Designing a Three-Helix Binder Against a TetR-Family Regulator

Target, a TetR-family transcriptional regulator from Ktedonobacteraceae: MNHRREKVTEQKQKREERRDALENRQQLLQTAEALFSKRDIEAVTMTEIAKAAGVGQGTLYRHFAHKGELLEALLSPHFERFQEEAIANFGYEQAATQPLQLIYLFLIHFAHFIEEHTAYLQALYRAYQAQGGRSFYQCAGHQWNKERVKYYLQNAVGVGASSADLDSDYLAESLLAVIQVDLYLYQRHTLDWSEERIVNGLAQLLEGLAKHSLHLPEQMVGRKM
Starting binder, 90 residues: MSEEDKLEIFVSRILNKFKEEIEVHEAVNDDDDDDEFDEELKEILEDDVDEILESFNIPKERAMEIIEFMASDEEEKYIVKLLLEVIERR

Predicted starting complex, target first:
Amino acid sequence: MNHRREKVTEQKQKREERRDALENRQQLLQTAEALFSKRDIEAVTMTEIAKAAGVGQGTLYRHFAHKGELLEALLSPHFERFQEEAIANFGYEQAATQPLQLIYLFLIHFAHFIEEHTAYLQALYRAYQAQGGRSFYQCAGHQWNKERVKYYLQNAVGVGASSADLDSDYLAESLLAVIQVDLYLYQRHTLDWSEERIVNGLAQLLEGLAKHSLHLPEQMVGRKM
Amino acid sequence: MSEEDKLEIFVSRILNKFKEEIEVHEAVNDDDDDDEFDEELKEILEDDVDEILESFNIPKERAMEIIEFMASDEEEKYIVKLLLEVIERR
Repeated sequence: MNHRREKVTEQKQKREERRDALENRQQLLQTAEALFSKRDIEAVTMTEIAKAAGVGQGTLYRHFAHKGELLEALLSPHFERFQEEAIANFGYEQAATQPLQLIYLFLIHFAHFIEEHTAYLQALYRAYQAQGGRSFYQCAGHQWNKERVKYYLQNAVGVGASSADLDSDYLAESLLAVIQVDLYLYQRHTLDWSEERIVNGLAQLLEGLAKHSLHLPEQMVGRKM
Repeated sequence: MSEEDKLEIFVSRILNKFKEEIEVHEAVNDDDDDDEFDEELKEILEDDVDEILESFNIPKERAMEIIEFMASDEEEKYIVKLLLEVIERR
């Protein structure tokens, strides 16, 4: 009797603690978003966010190890919409019949996401570059994109549109790398390339995936490393 | 949209909803209460499983295949594991 009551009370206390922590997390995000709307994202510090939210720095860092994680959380609703649009427009039925075309359209869809969220995505990438440790490529957003492209590549093999020995893990990462946020923005804003030019280049790249045989140089055959 | 695409969107919303719960749990807890947290999440997931099984014209086994394939990161793998456990009981 008393043993069961104590266990239920402990579980109730743990649920209340998590609910309080959730409220703290939401307050931190709302505070950060308000500061970012008034100032350059790069200029707003984690210390300022904690102070403005009325929480200790320890509480902030328990939720977000660095500014990049906080920026990722702020992007999450927008990326959820991006995910739903991709599923709705580039779904299972089309992937089974037109997988390379879907990769192309998916990359264009993501390029538009970059255009819509330039300041946040640029700040996110820079925050991960500054931190060391966990890579930008380990972010939930990148992992989702990679698995989606990998799925389309695997379907391309299944329908004979690409070689059976296609390295879908490597190619998914490589295809995302060519429109990685810092490179895409460099092309758009330093080189003044139009979105149309970049998209046409992606099409040329994707059309080449299925058409060529390359031979490993004889000096490399059988080498380890 | 196919029924499979509609299911995927519904499950995507589940995954995104519960990522915050997991991150908050990790922020305030050690790993030594994982079983208790698992059962708490499964309890919340019951209503979502009812929707999965009743609102889409998709056989249970096919729904489980789609869900299993959707996990793209470690948090999603955890949520998917729990979701599939609740579905399997039905």

The site on the target is built almost wholly from helices. One stretch runs from Lys7 to Arg25 and is rich in positive charge (Lys14, Arg15, Arg18, Arg25), with Ala21 and Leu22 as a small greasy patch. Arg62 and His63 sit beside it. A second stretch, Glu80 to Glu93, offers Gln83, Glu84, Ile87, Ala88 and Tyr92. A third, Ala140 to Tyr151, adds Trp144, Glu147 and Arg148.

The binder lays helix 1 along most of this surface. Helix 2 points acids at the target's arginines and lysines, while helix 3 and the loop after it reach Tyr92, Glu147 and Tyr151. Both the structures and the binding outcomes below are computed from models, and no experiment has tested them.

Each step applies its edits to the working design, meaning the best design so far. An edit is carried forward only if the prediction improves.

1. Problem: The edit is Glu20Leu, midway along binder helix 1. Glu20 lies against target Leu22 and Arg25 and forms a salt bridge with Arg25. Does Glu20Leu help or hurt? Solution: Helps, by a plain margin in the prediction. Leu20 still covers Leu22 and Arg25 but gives up the salt bridge, and binder Val28 now touches target Glu17. A likely reason is that a nonpolar side chain suits Leu22 better than a charged one. Leu20 joins the working design.

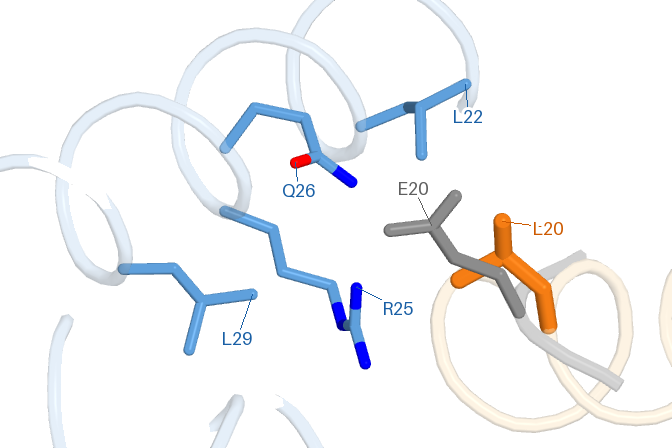
Glu20Leu near target residues Leu22, Arg25, Gln26 and Leu29, with the old side chain gray, the new one orange and the target's residues blue. Each close-up shows one of several predicted models, with close polar atoms joined by dashes; a bond that most other predictions lack is treated as absent in the text.

2. Problem: The edit is Asp5Glu, near the start of helix 1. Asp5 hydrogen-bonds to the backbone of target Tyr92. What is Asp5Glu likely to do to binding? Solution: Likely diminish it, plainly. Glu5 keeps that hydrogen bond and also touches Gly91, but neighboring Glu4 loses its contact with Tyr92. The charge is unchanged, so the extra length is the probable culprit. Asp5 stays.

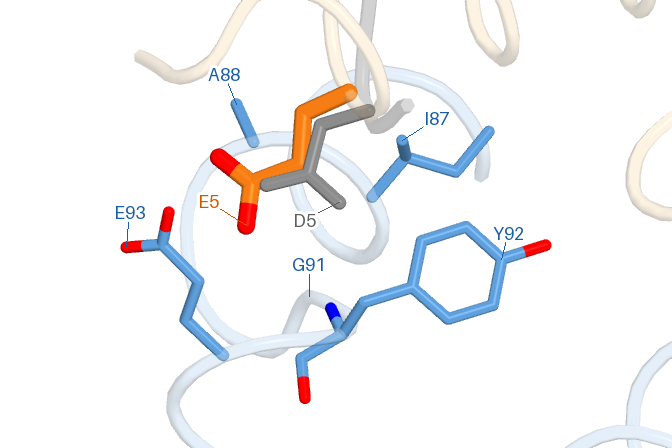
Asp5Glu near target residues Ile87, Ala88, Gly91, Tyr92 and Glu93.

3. Problem: The edits are Glu23Arg + Glu36Asp. Glu23, on helix 1, contacts target Arg25 and pairs with its charge; Glu36, on helix 2, forms a salt bridge with Lys14. Could you give me your best estimate of whether the pair strengthens, weakens or preserves binding to the target? Solution: Preserves it, by this estimate. Arg23 now sits close to the like charge of Arg25, and Asp36 only grazes Lys7 and Gln11. Binder Glu40 gains contact with Arg15, while Val28 loses Glu17. Two salt bridges vanish without a predicted cost, which the contacts don't explain. The working design is unchanged.

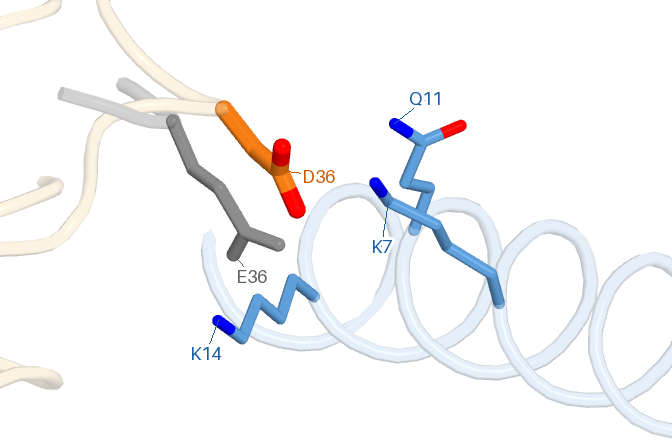
Glu36Asp near target residues Lys7, Gln11 and Lys14.

4. Problem: The edits are Val24Tyr + Glu36Asp. Val24, on helix 1, nestles against target Arg18, Ala21 and Leu22; Glu36 pairs with Lys14. Is this variant a poorer binder of the target than the working design? Solution: Yes, a much poorer binder, as modeled. Tyr24 reaches Ala21, Leu22, Arg25 and His63, with a hydrogen bond to His63, but loses Arg18. Asp36 pairs with Lys7 and hydrogen-bonds to Gln11. Elsewhere, Glu23 loses its salt bridge with Arg25. Tyrosine is far bulkier than valine and may crowd this spot. Glu36Asp came at no predicted cost beside Glu23Arg, so suspicion leans toward Tyr24, without proof. Both edits are dropped.

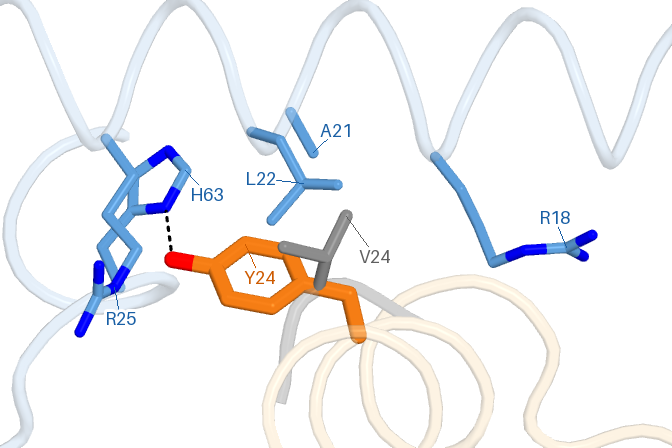
Val24Tyr near target residues Arg18, Ala21, Leu22, Arg25 and His63.

5. Problem: The edits are Glu8Ser + Ser72Asp. Glu8, on helix 1, touches target Ile87 and Tyr92, hydrogen-bonds to Tyr92 and forms a salt bridge with Arg148. Ser72, in the loop after helix 3, rests on Trp144 and Glu147. Do these edits help or hurt? Solution: Hurt, and badly, in the prediction. The model no longer places the binder reliably, so no new contacts can be described. Serine is too short and uncharged to replace Glu8's salt bridge, and Asp72 would bring negative charge near Glu147; either could contribute, and the step cannot separate them. The working design keeps Glu8 and Ser72.

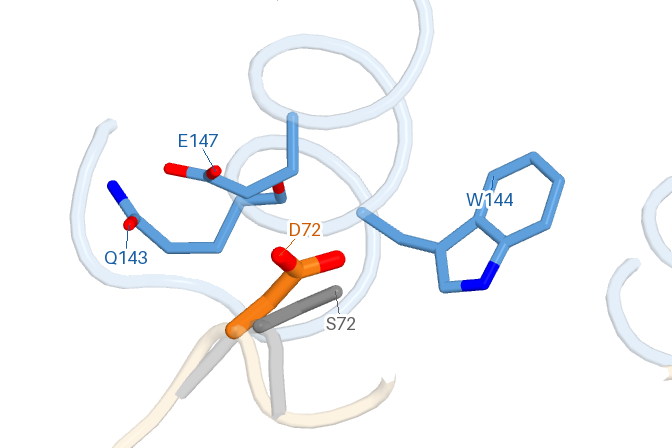
Ser72Asp near target residues Gln143, Trp144 and Glu147, with the variant laid onto the earlier design's pose.

6. Problem: The edit is Leu15Phe, on helix 1. Leu15 has no steady contact with the target. What is Leu15Phe likely to do to binding? Solution: Likely diminish it, plainly. Phe15 doesn't touch the target either, yet contacts fade elsewhere: Asn16 loses its hydrogen bond to Gln83, Val24 loses Ala21, and Ser72 loses Trp144. The larger ring may shift the binder slightly, though that is only an inference. Leu15 stays.

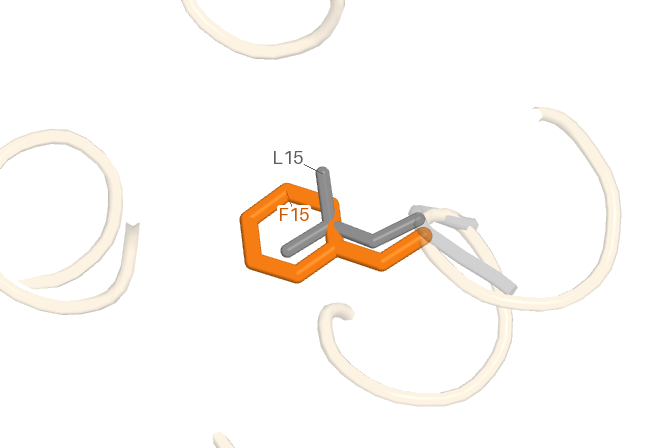
Leu15Phe, with no target residue close enough to be drawn.

7. Problem: The edit is Asp5Tyr. Asp5 still holds its hydrogen bond to the backbone of target Tyr92. Could you give me your best estimate of whether Asp5Tyr strengthens, weakens or preserves binding to the target? Solution: Weakens, by this estimate, and plainly. Tyr5 lies on Ala88 but loses the hydrogen bond. Binder Met1 is displaced from Ala88, Glu4 leaves Tyr92 and comes near the like charge of Glu93, and Glu8 loses its hydrogen bond to Tyr92. The large ring probably costs more than its new contact repays. Asp5 remains.

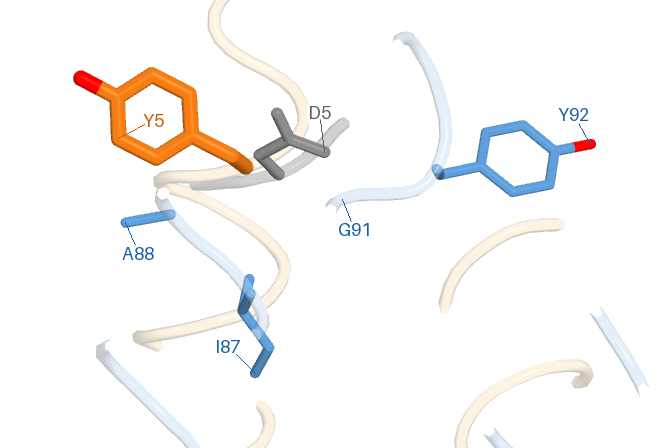
Asp5Tyr near target residues Ile87, Ala88, Gly91 and Tyr92.

8. Problem: The edit is Ser72Tyr, in the loop after helix 3. Ser72 rests on target Trp144 and Glu147. Is the Ser72Tyr variant a poorer binder of the target than the working design? Solution: Yes, a plainly poorer binder, by prediction. Tyr72 touches the same two residues, but on helix 1 Glu8 loses Tyr92 and Asn16 loses its hydrogen bond to Gln83. The bulk of tyrosine may disturb the fit of the rest of the binder. Ser72 stays.

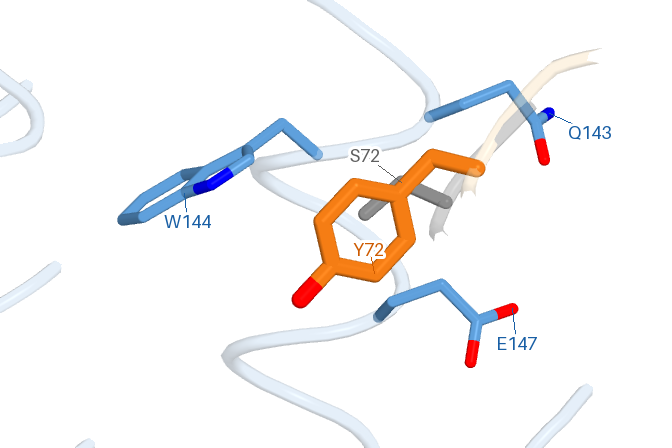
Ser72Tyr near target residues Gln143, Trp144 and Glu147.

9. Problem: The edits are Glu4Pro + Glu21Leu, both on helix 1. Glu4 touches target Tyr92; Glu21 only brushes Arg18. Do they help or hurt? Solution: Neither, as far as the model can tell. Pro4 and Leu21 have no steady target contact, while Glu40 gains contact with Arg15. The original side chains were probably contributing little. With no gain, the working design is unchanged.

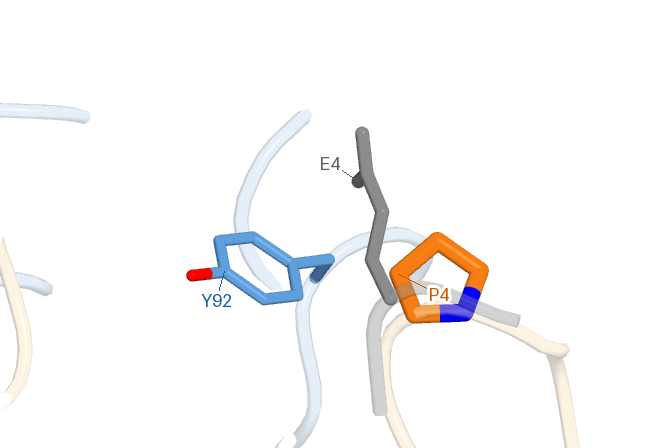
Glu4Pro near target residue Tyr92.

10. Problem: The edit is Glu40Ala, on helix 2. Glu40 forms salt bridges with target Arg15 and Arg18. What is Glu40Ala likely to do to binding? Solution: Likely diminish it, plainly. Ala40 makes no steady contact, and Val24 also loses Ala21. Alanine has no charge to offer two arginines, which probably accounts for the loss. Glu40 stays.

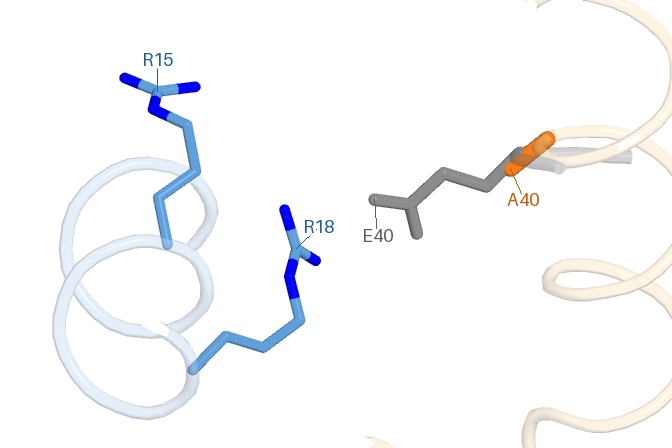
Glu40Ala near target residues Arg15 and Arg18.

11. Problem: The edit is Phe69His, on helix 3. Phe69 lies against target Tyr151. Could you give me your best estimate of whether Phe69His strengthens, weakens or preserves binding to the target? Solution: Preserves it, by this estimate. His69 makes no steady contact, Glu8 loses its hydrogen bond to Tyr92, and Ala27 loses Arg62. The Phe69 contact therefore seems to carry little weight. Phe69 remains, since nothing was gained.

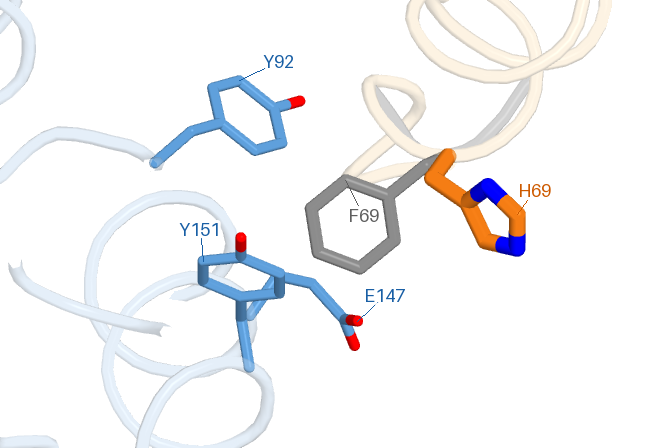
Phe69His near target residues Tyr92, Glu147 and Tyr151.

12. Problem: The edits are Ile9Val + Glu21Asp, on helix 1. Ile9 sits against target Glu84 and Ile87; Glu21 only brushes Arg18. Is this variant a poorer binder of the target than the working design? Solution: Yes, a plainly poorer binder, in the model. Val9 keeps both contacts and Asp21 has none, while Glu8 loses its hydrogen bond to Tyr92 and Val28 loses Glu17. Valine is smaller than isoleucine and may fill the spot less well, but the edits were not tested apart. Neither is kept.

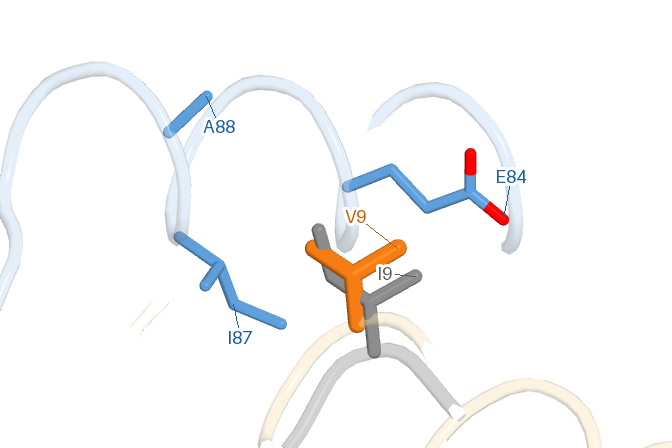
Ile9Val near target residues Glu84, Ile87 and Ala88.

13. Problem: The edits are Leu20Lys + Glu40Leu. Leu20, on helix 1, covers target Leu22 and Arg25; Glu40, on helix 2, pairs with Arg15 and Arg18. Do they help or hurt? Solution: Hurt, by a large predicted margin. Lys20 just grazes Arg25, and Leu40 just grazes Arg18. Lysine puts positive charge near an arginine, and leucine cannot pair with one, so both may contribute. The working design keeps Leu20 and Glu40.

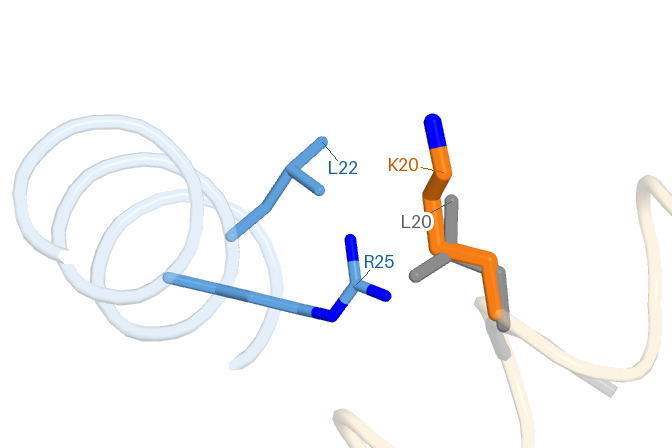
Leu20Lys near target residues Leu22 and Arg25.

14. Problem: The edit is Leu20Ala. Leu20 covers target Leu22 and Arg25. What is Leu20Ala likely to do to binding? Solution: Likely diminish it, and heavily. Ala20 scarcely reaches either residue; Ala27 loses His63 and Val28 loses Glu17, though Ser72 gains Gln143. Alanine is nonpolar but probably too small to cover this patch. Leu20 stays.

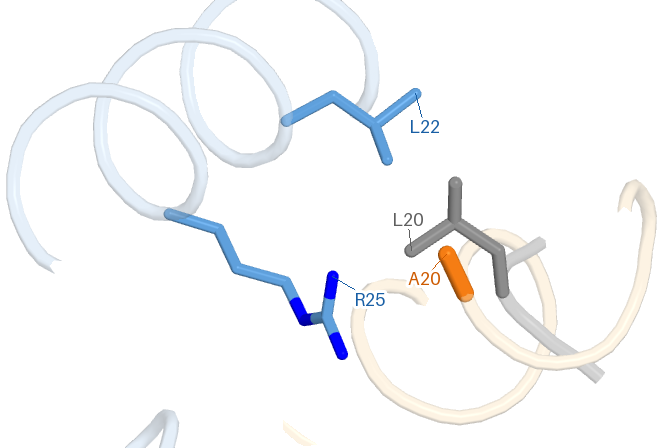
Leu20Ala near target residues Leu22 and Arg25.

15. Problem: The edit is Glu8Arg, on helix 1. Glu8 touches target Ile87 and Tyr92, hydrogen-bonds to Tyr92 and pairs with Arg148. Could you give me your best estimate of whether Glu8Arg strengthens, weakens or preserves binding to the target? Solution: Weakens, by this estimate, and plainly. Arg8 still touches Ile87 and Tyr92 but loses the hydrogen bond and the salt bridge. Nearby, Glu4 and Asp5 lose their contacts with Tyr92. A positive side chain cannot pair with Arg148, the likeliest reason. Glu8 stays.

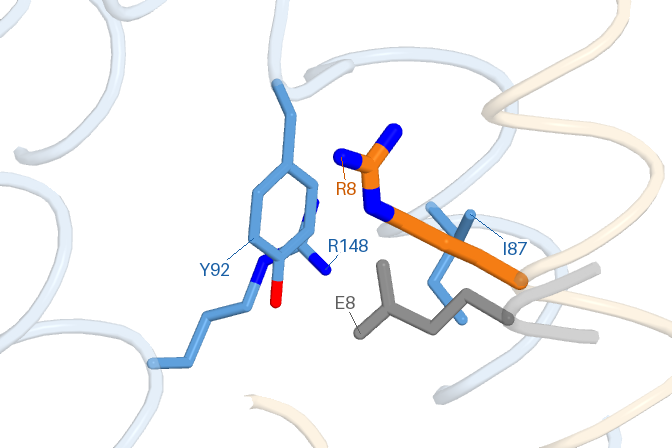
Glu8Arg near target residues Ile87, Tyr92 and Arg148.

16. Problem: The edits are Ser12Leu + Lys19Arg, both on helix 1. Ser12 grazes target Gln83 and Ile87; Lys19 grazes Ala140. Is this variant a poorer binder of the target than the working design? Solution: No, it is a better binder, plainly so in the prediction. Leu12 now lies firmly against Gln83, while Arg19 still only grazes Ala140. Glu40 gains Arg15, but Glu8 and Asn16 lose hydrogen bonds and Val28 loses Glu17. Leucine's larger surface may explain the gain, though the two edits were never separated. Both are carried forward.

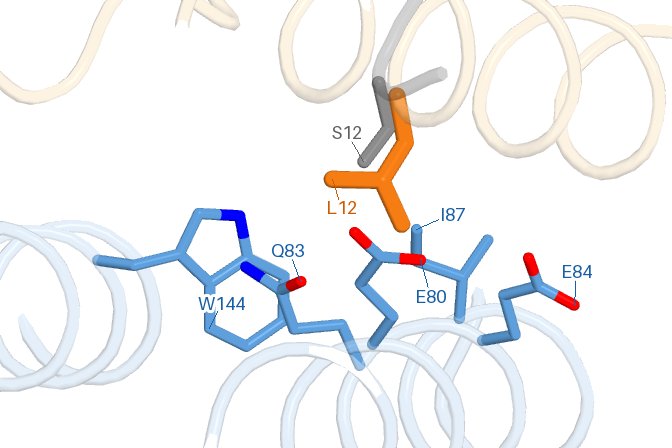
Ser12Leu near target residues Glu80, Gln83, Glu84, Ile87 and Trp144.

The overall best is the design from step 16, which differs from the start by Ser12Leu, Lys19Arg and Glu20Leu. It is predicted to bind far better than the starting design.

Final design: MSEEDKLEIFVLRILNKFRLEIEVHEAVNDDDDDDEFDEELKEILEDDVDEILESFNIPKERAMEIIEFMASDEEEKYIVKLLLEVIERR

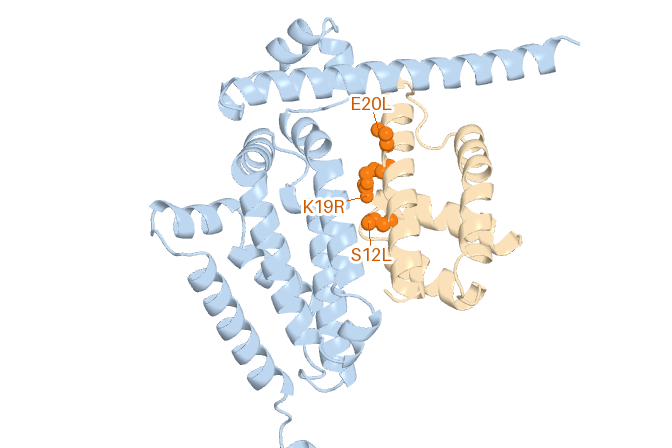
The whole final complex, with the target pale blue, the binder pale orange, and the side chains that differ from the start shown as orange spheres.

What this target wants from a binder

The predictions favor a helix 1 that carries most of the interface. Position 20 is the clearest case: it wants a nonpolar side chain of leucine's size over target Leu22 and Arg25. Glutamate and alanine are each predicted weaker there, and lysine fared badly in a pair. Leucine at 12, against Gln83, is also favored, though it was tested only with Arg19.

Acids belong opposite the target's arginines: Glu8 facing Arg148, and Glu40 facing Arg15 and Arg18. Not every acid matters equally, since changing Glu23 and Glu36 together cost nothing in the model. Position 5 favors aspartate by Tyr92; glutamate and tyrosine both look worse.

Size needs restraint. Position 72 favors small serine over tyrosine, and position 15 favors leucine over phenylalanine even without touching the target. Valine at 24 and isoleucine at 9 look worth keeping, but their replacements were tested only in pairs. Positions 4 and 21, changed together, and Phe69 appear more forgiving.

The things to avoid, then, are positive charge at position 8, loss of the acid at 40, a side chain too small at 20, and added bulk at 5, 15 or 72.